Our starting design is a 73-residue minibinder that lays two helices against a fatty-acid binding domain of the calycin family, from Strongyloididae nematodes.

The target sequence: MVEEFAGEWIDSVFENMDEYLKEVGIGFLIRKLAKTIKDKCIMKIEGDKVTLITESTFKNHTISWVMNEKTLINTIDGRKHYSIFTYENGKMIENQFPYNKGDKISTITRHIENGKLVITMECNGVKAIATYTRA

The starting binder sequence: ESEAERFERVALEVVQAGYEVMKAIKKAKAEKGESASEDLKEFKEDLEKLKKLGPDSKRLHAFADEMFEKAKQ

Predicted complex (target, then binder):
């Protein structure tokens, strides 16, 4: 159930993030910023409503969604997309849809593995992984 | 420190770091006889995005413009 994602997640480790960000259309300046960031994620769950708080050196950012409902998401880097979050087989899956025609979109999957939050991000076949430790 | 002040401080640091990266790219490409014009275009586009990312800041706008002009030279 999505409740397993609740709590505070720290000590981020990223794999192939620069290539993924490039594929989604993030410029080198913002990608440079991303390489220097350490962030903390706080996930709060109230029934079907999930709130994700990201605290970083650059900016603090909050998004909220209701599971299985199309939600307008504003990303920390200023992009917009619609997302539908679903849960199946221990995974929370975010399917993104364009806000503007031609916007790049991703599929993002979250699961718990060996007590760690594993986030897989994929855009046009380019995959990145973020791993957090429970605080 | 307000959210606007924090954004401004971090954004100014990012602009400075981006300029240092651009200097390194220009030097490396010049040594290979290659143009950095596409890199410079991308830098400009990112600076414009950064200016709009958070609360409006005259200081950020001025510094971003200055760093872009220096990177062109």

From the binder's first helix, Phe7 and Val10 rest on the target's loop residue Phe58, Val14 meets Leu29 and Leu33, and Val21 meets Phe28, those three lying in a helical stretch of the target. The binder's second helix adds Phe43, Asp46, Leu47 and Leu53. Every structure and every effect on binding here is a computer prediction, presumably a sensible guess, but never a measurement.

We begin with D46L. The binder's Asp46 sits against the target's Gly27 and Leu29 and hydrogen-bonds to the backbone of Phe28 and Leu29. The modelled interface deteriorates, and the candidate has no reliable placement. Aspartate is well suited to accepting bonds from the exposed backbone NH groups at the start of a helix, so leucine probably leaves them unsatisfied.

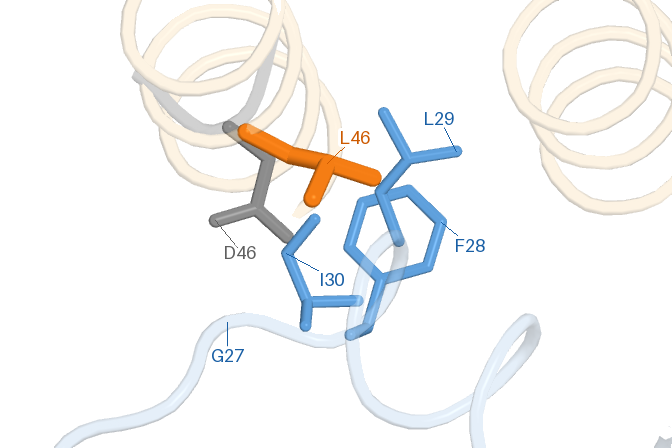
D46L laid onto the earlier design's pose near target Gly27 to Ile30, with the old side chain gray, the new one orange and target residues blue. In every panel, a dashed line is a polar contact in that particular model; a bond that most other predictions lack is treated as absent in the text.

E3D+D46H changes the same aspartate along with Glu3, which only grazes the target's Lys59. The calculation disfavors the pair, again without settling on a binding mode. Histidine may be a poor substitute for a compact carboxylate, though the two mutations cannot be separated.

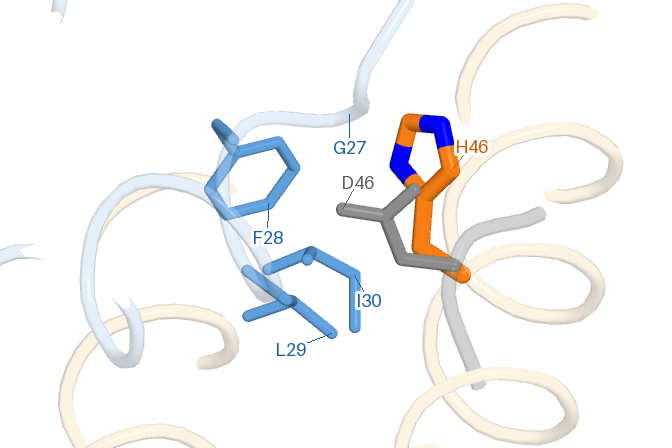
D46H beside target Gly27, Phe28, Leu29 and Ile30.

F43D replaces a second-helix ring that lies against the target's Phe28 and Leu29. The modelled interface improves greatly, and this becomes the current lead. Asp43 hardly reaches either residue, so new contacts do not explain the gain. Perhaps the bulky ring was keeping its neighbors from seating well.

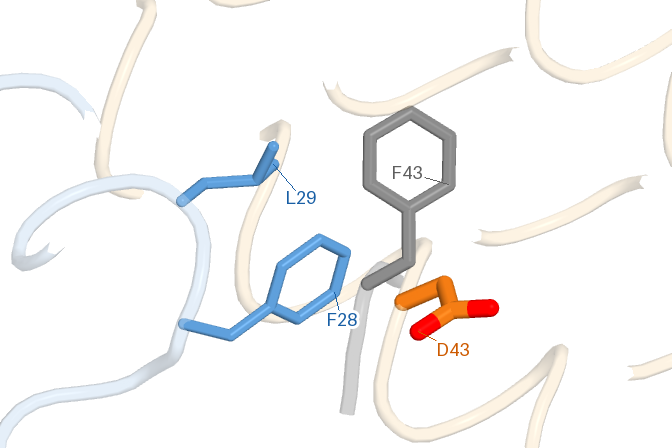
F43D beside target Phe28 and Leu29.

Farther along that helix comes L53H. Leu53 touches the target's Phe58 and Asp77, and its backbone hydrogen-bonds to Lys59. This candidate is strongly disfavored, and its position on the target becomes uncertain. A rigid, polar ring may fit badly among these loops.

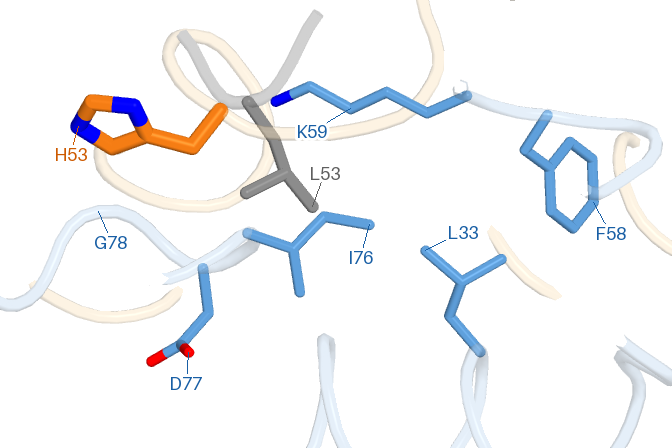
L53H among target Leu33, Phe58, Lys59, Ile76 and Asp77.

R6Y+L53F changes that leucine together with Arg6, which leans on the target's Thr57 and bonds to its backbone. The modelled interface deteriorates sharply. Tyr6 keeps the contact but not the hydrogen bond. Phe53 touches Ile30, Lys59, Ile76 and Asp77, without the backbone bond to Lys59, and the binder's Val10 leaves Leu33. Touching more residues may not make up for the lost bonds.

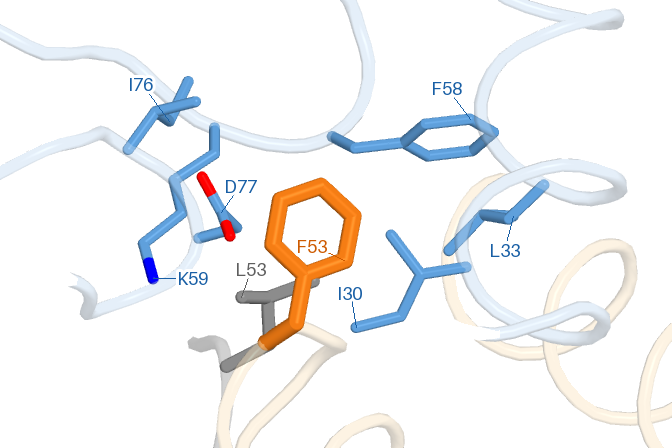
L53F among target Ile30, Leu33, Phe58, Lys59, Ile76 and Asp77.

In M22F+L47W, the outgoing Met22 contacts the target's Phe28 and Leu29, and Leu47 contacts Leu29. The calculation disfavors this candidate. Trp47 still reaches Leu29, but Phe22 finds no lasting partner, and the binder's Leu53 comes off Phe58. The larger rings may be shifting the helices.

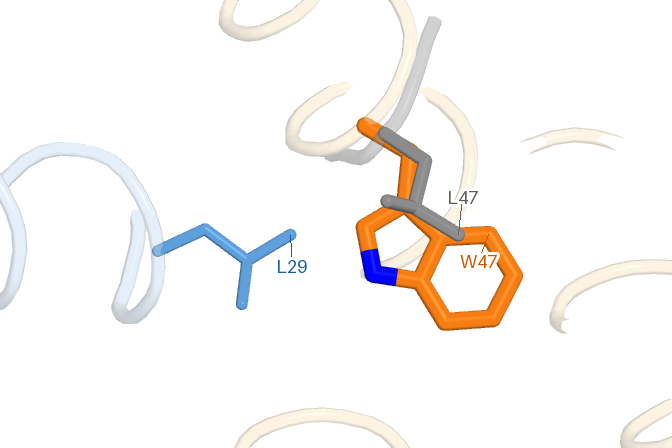
L47W beside target Leu29.

V14I+V21R alters two first-helix valines, Val14 against the target's Leu29, Lys32 and Leu33, and Val21 against Phe28. The modelled interface improves, and both mutations enter the current lead alongside F43D. Each keeps its partners. Elsewhere, the binder's Phe7 and Leu53 gain Leu33 and Lys49 gains Ile30, while Arg6 releases Thr57 and Val10 releases Leu33. Isoleucine may fill the space better, and arginine can lie along an aromatic ring, but either could be responsible.

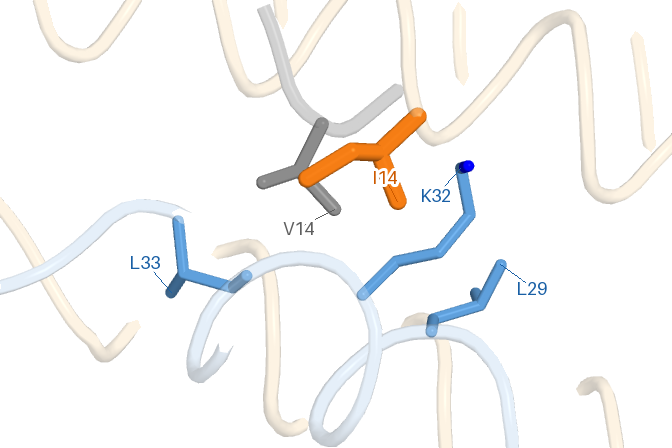
V14I against target Leu29, Lys32 and Leu33.

Next is L50P, at a second-helix leucine nestled against the target's Leu29, Ile30 and Leu33. It is heavily disfavored, with no dependable pose. Proline lacks the backbone NH that a helix needs, so it probably distorts the binder as well as shrinking a hydrophobic contact.

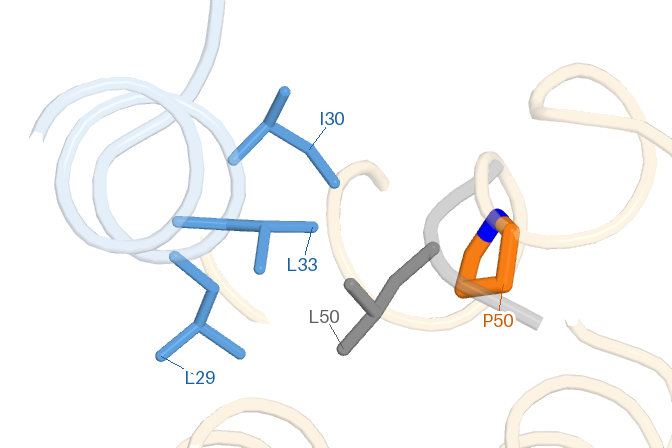
L50P beside target Leu29, Ile30 and Leu33.

E3R+L53D changes Glu3, which now brushes the target's Thr57 and Phe58, and Leu53, now resting on Ile30 and Leu33. The modelled interface comes out about even, and the current lead stays. Arg3 hydrogen-bonds to Asn60 and the backbone of Ser56 and Thr57, and lies against Phe58 and Lys59. Asp53 forms a salt bridge with Lys59, and the binder's Glu42 and Asp43 pick up contacts. However, Phe7 and Leu50 both lose Leu33, so polar gains may simply offset hydrophobic losses.

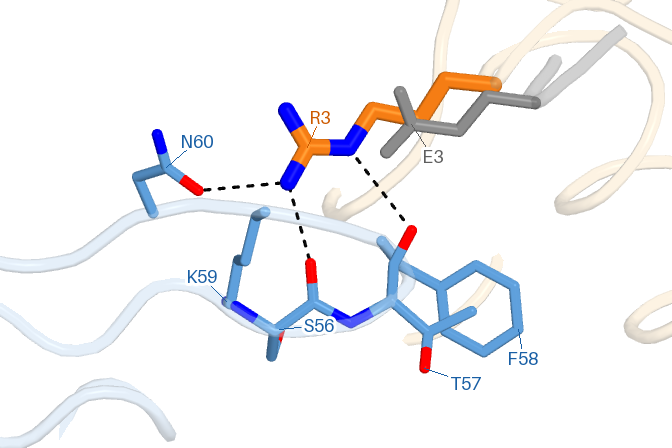
E3R along target Ser56, Thr57, Phe58, Lys59 and Asn60.

With R21N+L53H, we change the arginine on the target's Phe28 and the leucine on Ile30 and Leu33. The modelled interface deteriorates markedly. Asn21 still meets Phe28, while His53 trades its hydrophobic partners for a hydrogen bond to Lys59. Histidine here was already disfavored alone, which makes it a likely contributor.

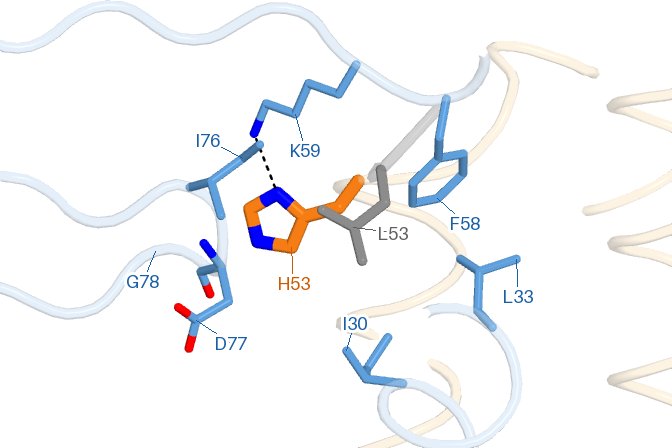
L53H among target Ile30, Leu33, Phe58, Lys59, Ile76 and Asp77.

D43T+L50E replaces Asp43, only just in reach of the target's Leu29, and Leu50, on Leu29, Ile30 and Leu33. The calculation strongly disfavors it and cannot place the binder with confidence. Burying a charge against three hydrocarbon side chains is the likelier problem, although threonine may contribute.

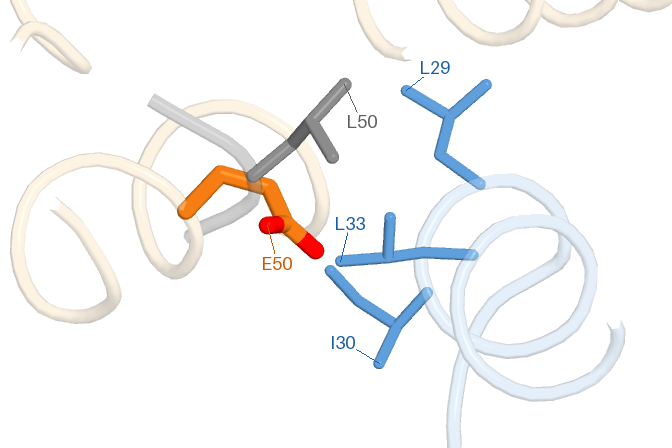
L50E laid onto the earlier design's pose near target Leu29, Ile30 and Leu33.

R21Y+L50F puts rings in place of Arg21, on the target's Phe28, and Leu50, on that same hydrophobic trio. The modelled interface is essentially unchanged, so neither is kept. Both rings retain the old partners. The binder's Asp46 adds a backbone bond to Ile30, Leu53 exchanges Leu33 for Lys59 and Ile76, and Ala17 leaves Lys32. Position 50 seems able to accommodate a larger nonpolar group.

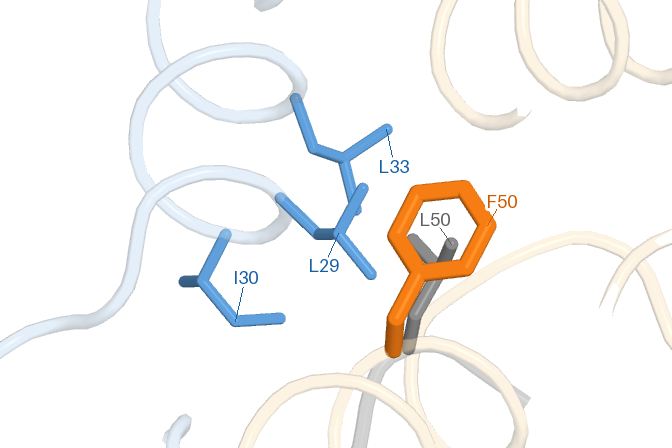
L50F against target Leu29, Ile30 and Leu33.

Now take I14T+R21F, where Ile14 spans the target's Leu29, Lys32 and Leu33, and Arg21 covers Phe28. This pair is disfavored. Phe21 stays on Phe28, but Thr14 no longer reaches Lys32. The binder's Phe7 and Leu50 lose Leu33 and Lys49 loses Ile30, despite new contacts from Arg6 and Leu53. A smaller, more polar residue at 14 plausibly loosens the hydrophobic center, though it is not tested alone.

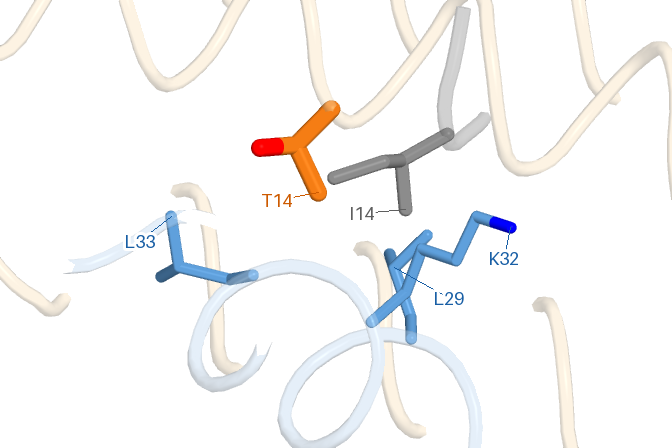
I14T beside target Leu29, Lys32 and Leu33.

E3M+L50I changes Glu3, at the fringe of the target's Thr57 and Phe58, and Leu50, on Leu29, Ile30 and Leu33. The calculation favors it, and both mutations join the current lead. Met3 settles on Phe58, whereas Ile50 only skims Ile30 and Leu33. The binder's Arg6 regains Thr57, and Glu42 meets Gly27 and bonds to the Phe28 backbone, while Phe7 loses Leu33 and Lys49 loses Ile30. Methionine suits an aromatic neighbor, but the benefit could also come from a slight reseating around Ile50.

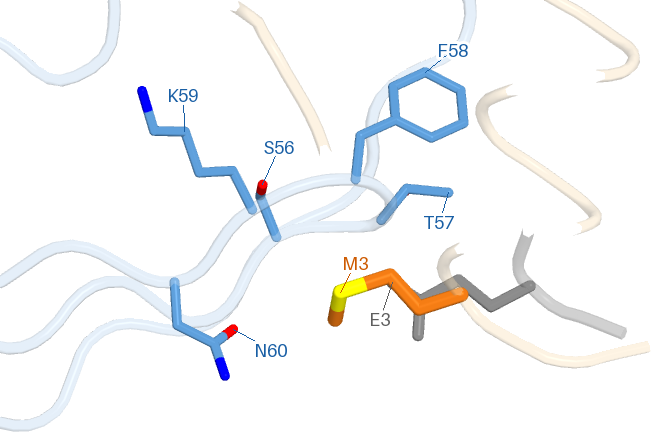
E3M beside target Ser56 to Asn60, including Phe58.

Consider D46Q+L53V. Asp46 by now bonds to the backbone of the target's Phe28, Leu29 and Ile30, and Leu53 touches Ile30, Leu33 and Asp77. The modelled interface deteriorates badly, leaving no trustworthy pose. Glutamine is longer than aspartate and uncharged, while valine is shorter than leucine and less comfortable in a helix, so both sites could suffer.

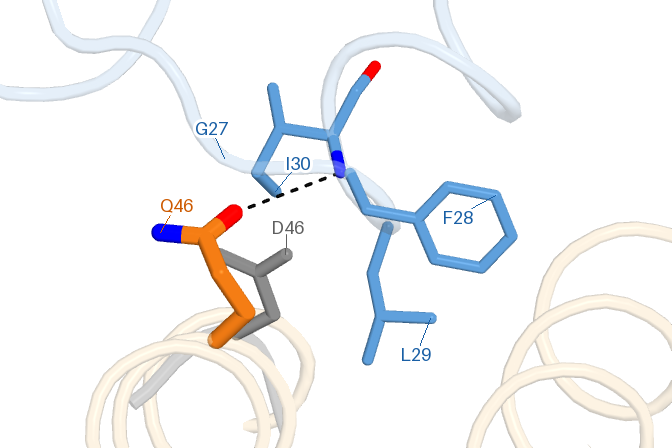
D46Q beside target Gly27, Phe28, Leu29 and Ile30.

F7I+V10R replaces two first-helix residues that both lie on the target's Phe58. It is strongly disfavored. Ile7 touches Thr57 and Phe58, but Arg10 turns to Thr36. The binder's Met3 also loses Phe58, and Arg6 loses both Thr57 and Phe58. The cluster around that ring appears to come apart.

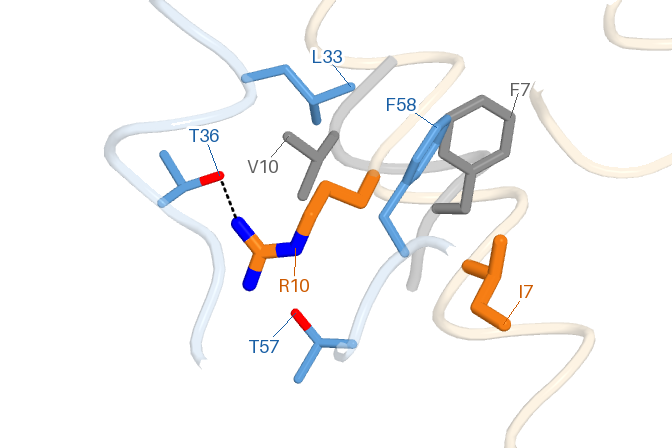
F7I+V10R near target Leu33, Thr36, Thr57 and Phe58.

R21I changes only the arginine lying on the target's Phe28. The modelled interface deteriorates steeply. Ile21 still touches the ring and Ile50 gains Leu29, but the binder's Arg6 loses Phe58, Ile14 loses Leu29 and Glu42 loses Gly27. Arginine therefore matters in this setting, perhaps because its reach helps position the whole binder.

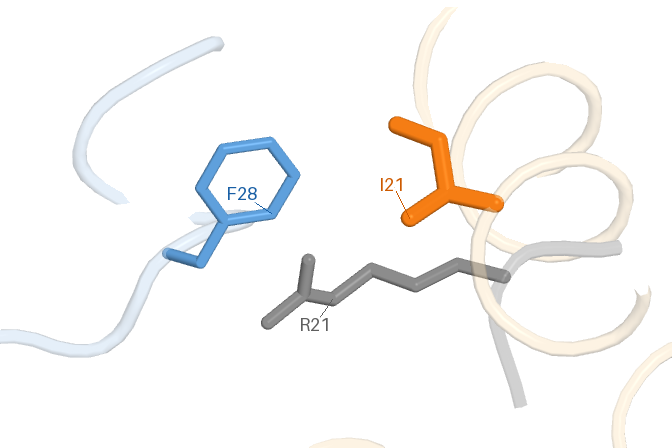
R21I beside target Phe28.

In M3S+R21W, the outgoing residues each rest on a target ring, Met3 on Phe58 and Arg21 on Phe28. The calculation disfavors this by a wide margin. Ser3 scarcely reaches Phe58. Trp21 keeps Phe28 and Ile50 gains Leu29, but the binder's Glu42 loses Gly27 and its backbone bond, and Asp43 leaves Leu29. Serine may be too small, tryptophan too bulky, or both.

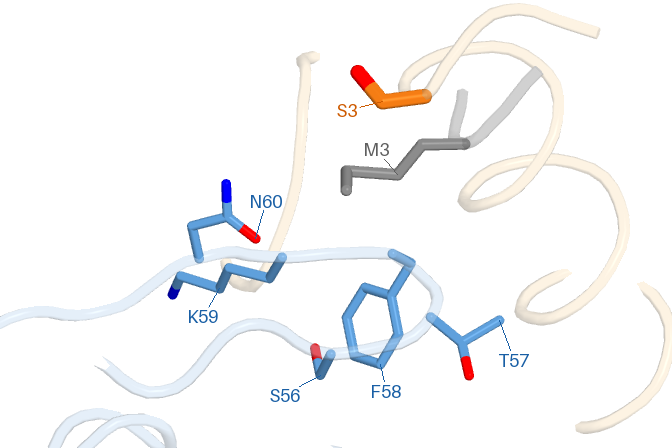
M3S beside target Ser56 to Asn60, including Phe58.

R6F+D46N replaces Arg6, against the target's Thr57 and Phe58, and Asp46, with its bonds to the helix backbone. The modelled interface deteriorates severely, and no convincing pose emerges. Asparagine nearly matches aspartate in shape, which hints that the charge matters, but the accompanying phenylalanine prevents a clean conclusion.

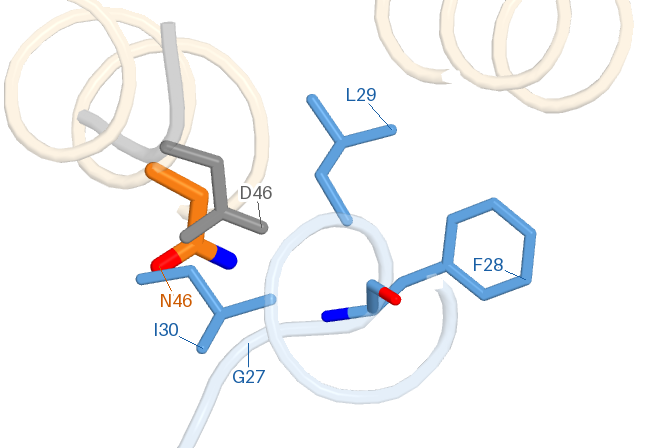
D46N beside target Gly27, Phe28, Leu29 and Ile30.

The best design overall thus carries E3M+V14I+V21R+F43D+L50I. The calculation favors it far above the start and predicts its interface with confidence.

Its sequence: ESMAERFERVALEIVQAGYERMKAIKKAKAEKGESASEDLKEDKEDLEKIKKLGPDSKRLHAFADEMFEKAKQ

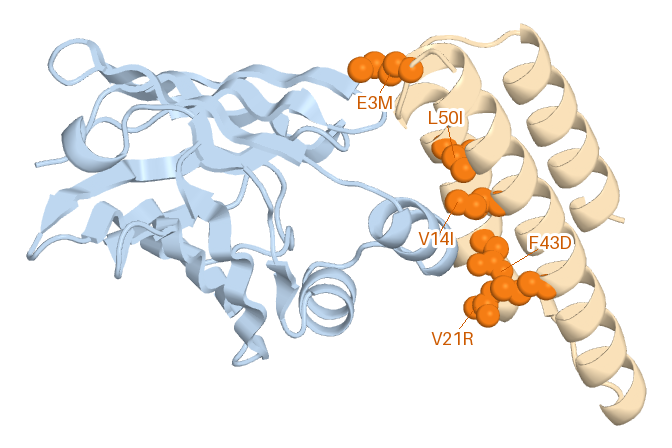
The final complex, with the target pale blue, the binder pale orange and side chains that differ from the start as orange spheres.

So what does this target want? The predictions favor aspartate at binder position 46, apparently capping the backbone of the target's Phe28, Leu29 and Ile30, with Glu42 assisting. Every candidate that replaces it loses a reliable pose. Nearby, they favor a small aspartate over phenylalanine at 43.

Against the target's Leu29, Ile30 and Leu33, they favor aliphatic side chains: isoleucine at binder positions 14 and 50, and leucine at 53. Candidates with phenylalanine at 50, or with aspartate at 53 reaching Lys59, only break even, each with a second mutation. Around the target's Phe58, the favored group is the binder's Met3, Arg6, Phe7 and Val10. On Phe28 it is arginine at 21, where merely keeping contact with the ring is not enough.

The predictions argue against proline at 50, histidine at 53 and isoleucine at 21, each disfavored alone. On the weaker evidence of paired mutations, they also discourage a charge at 10 or 50, threonine at 14, and large rings at 6, 22 and 47.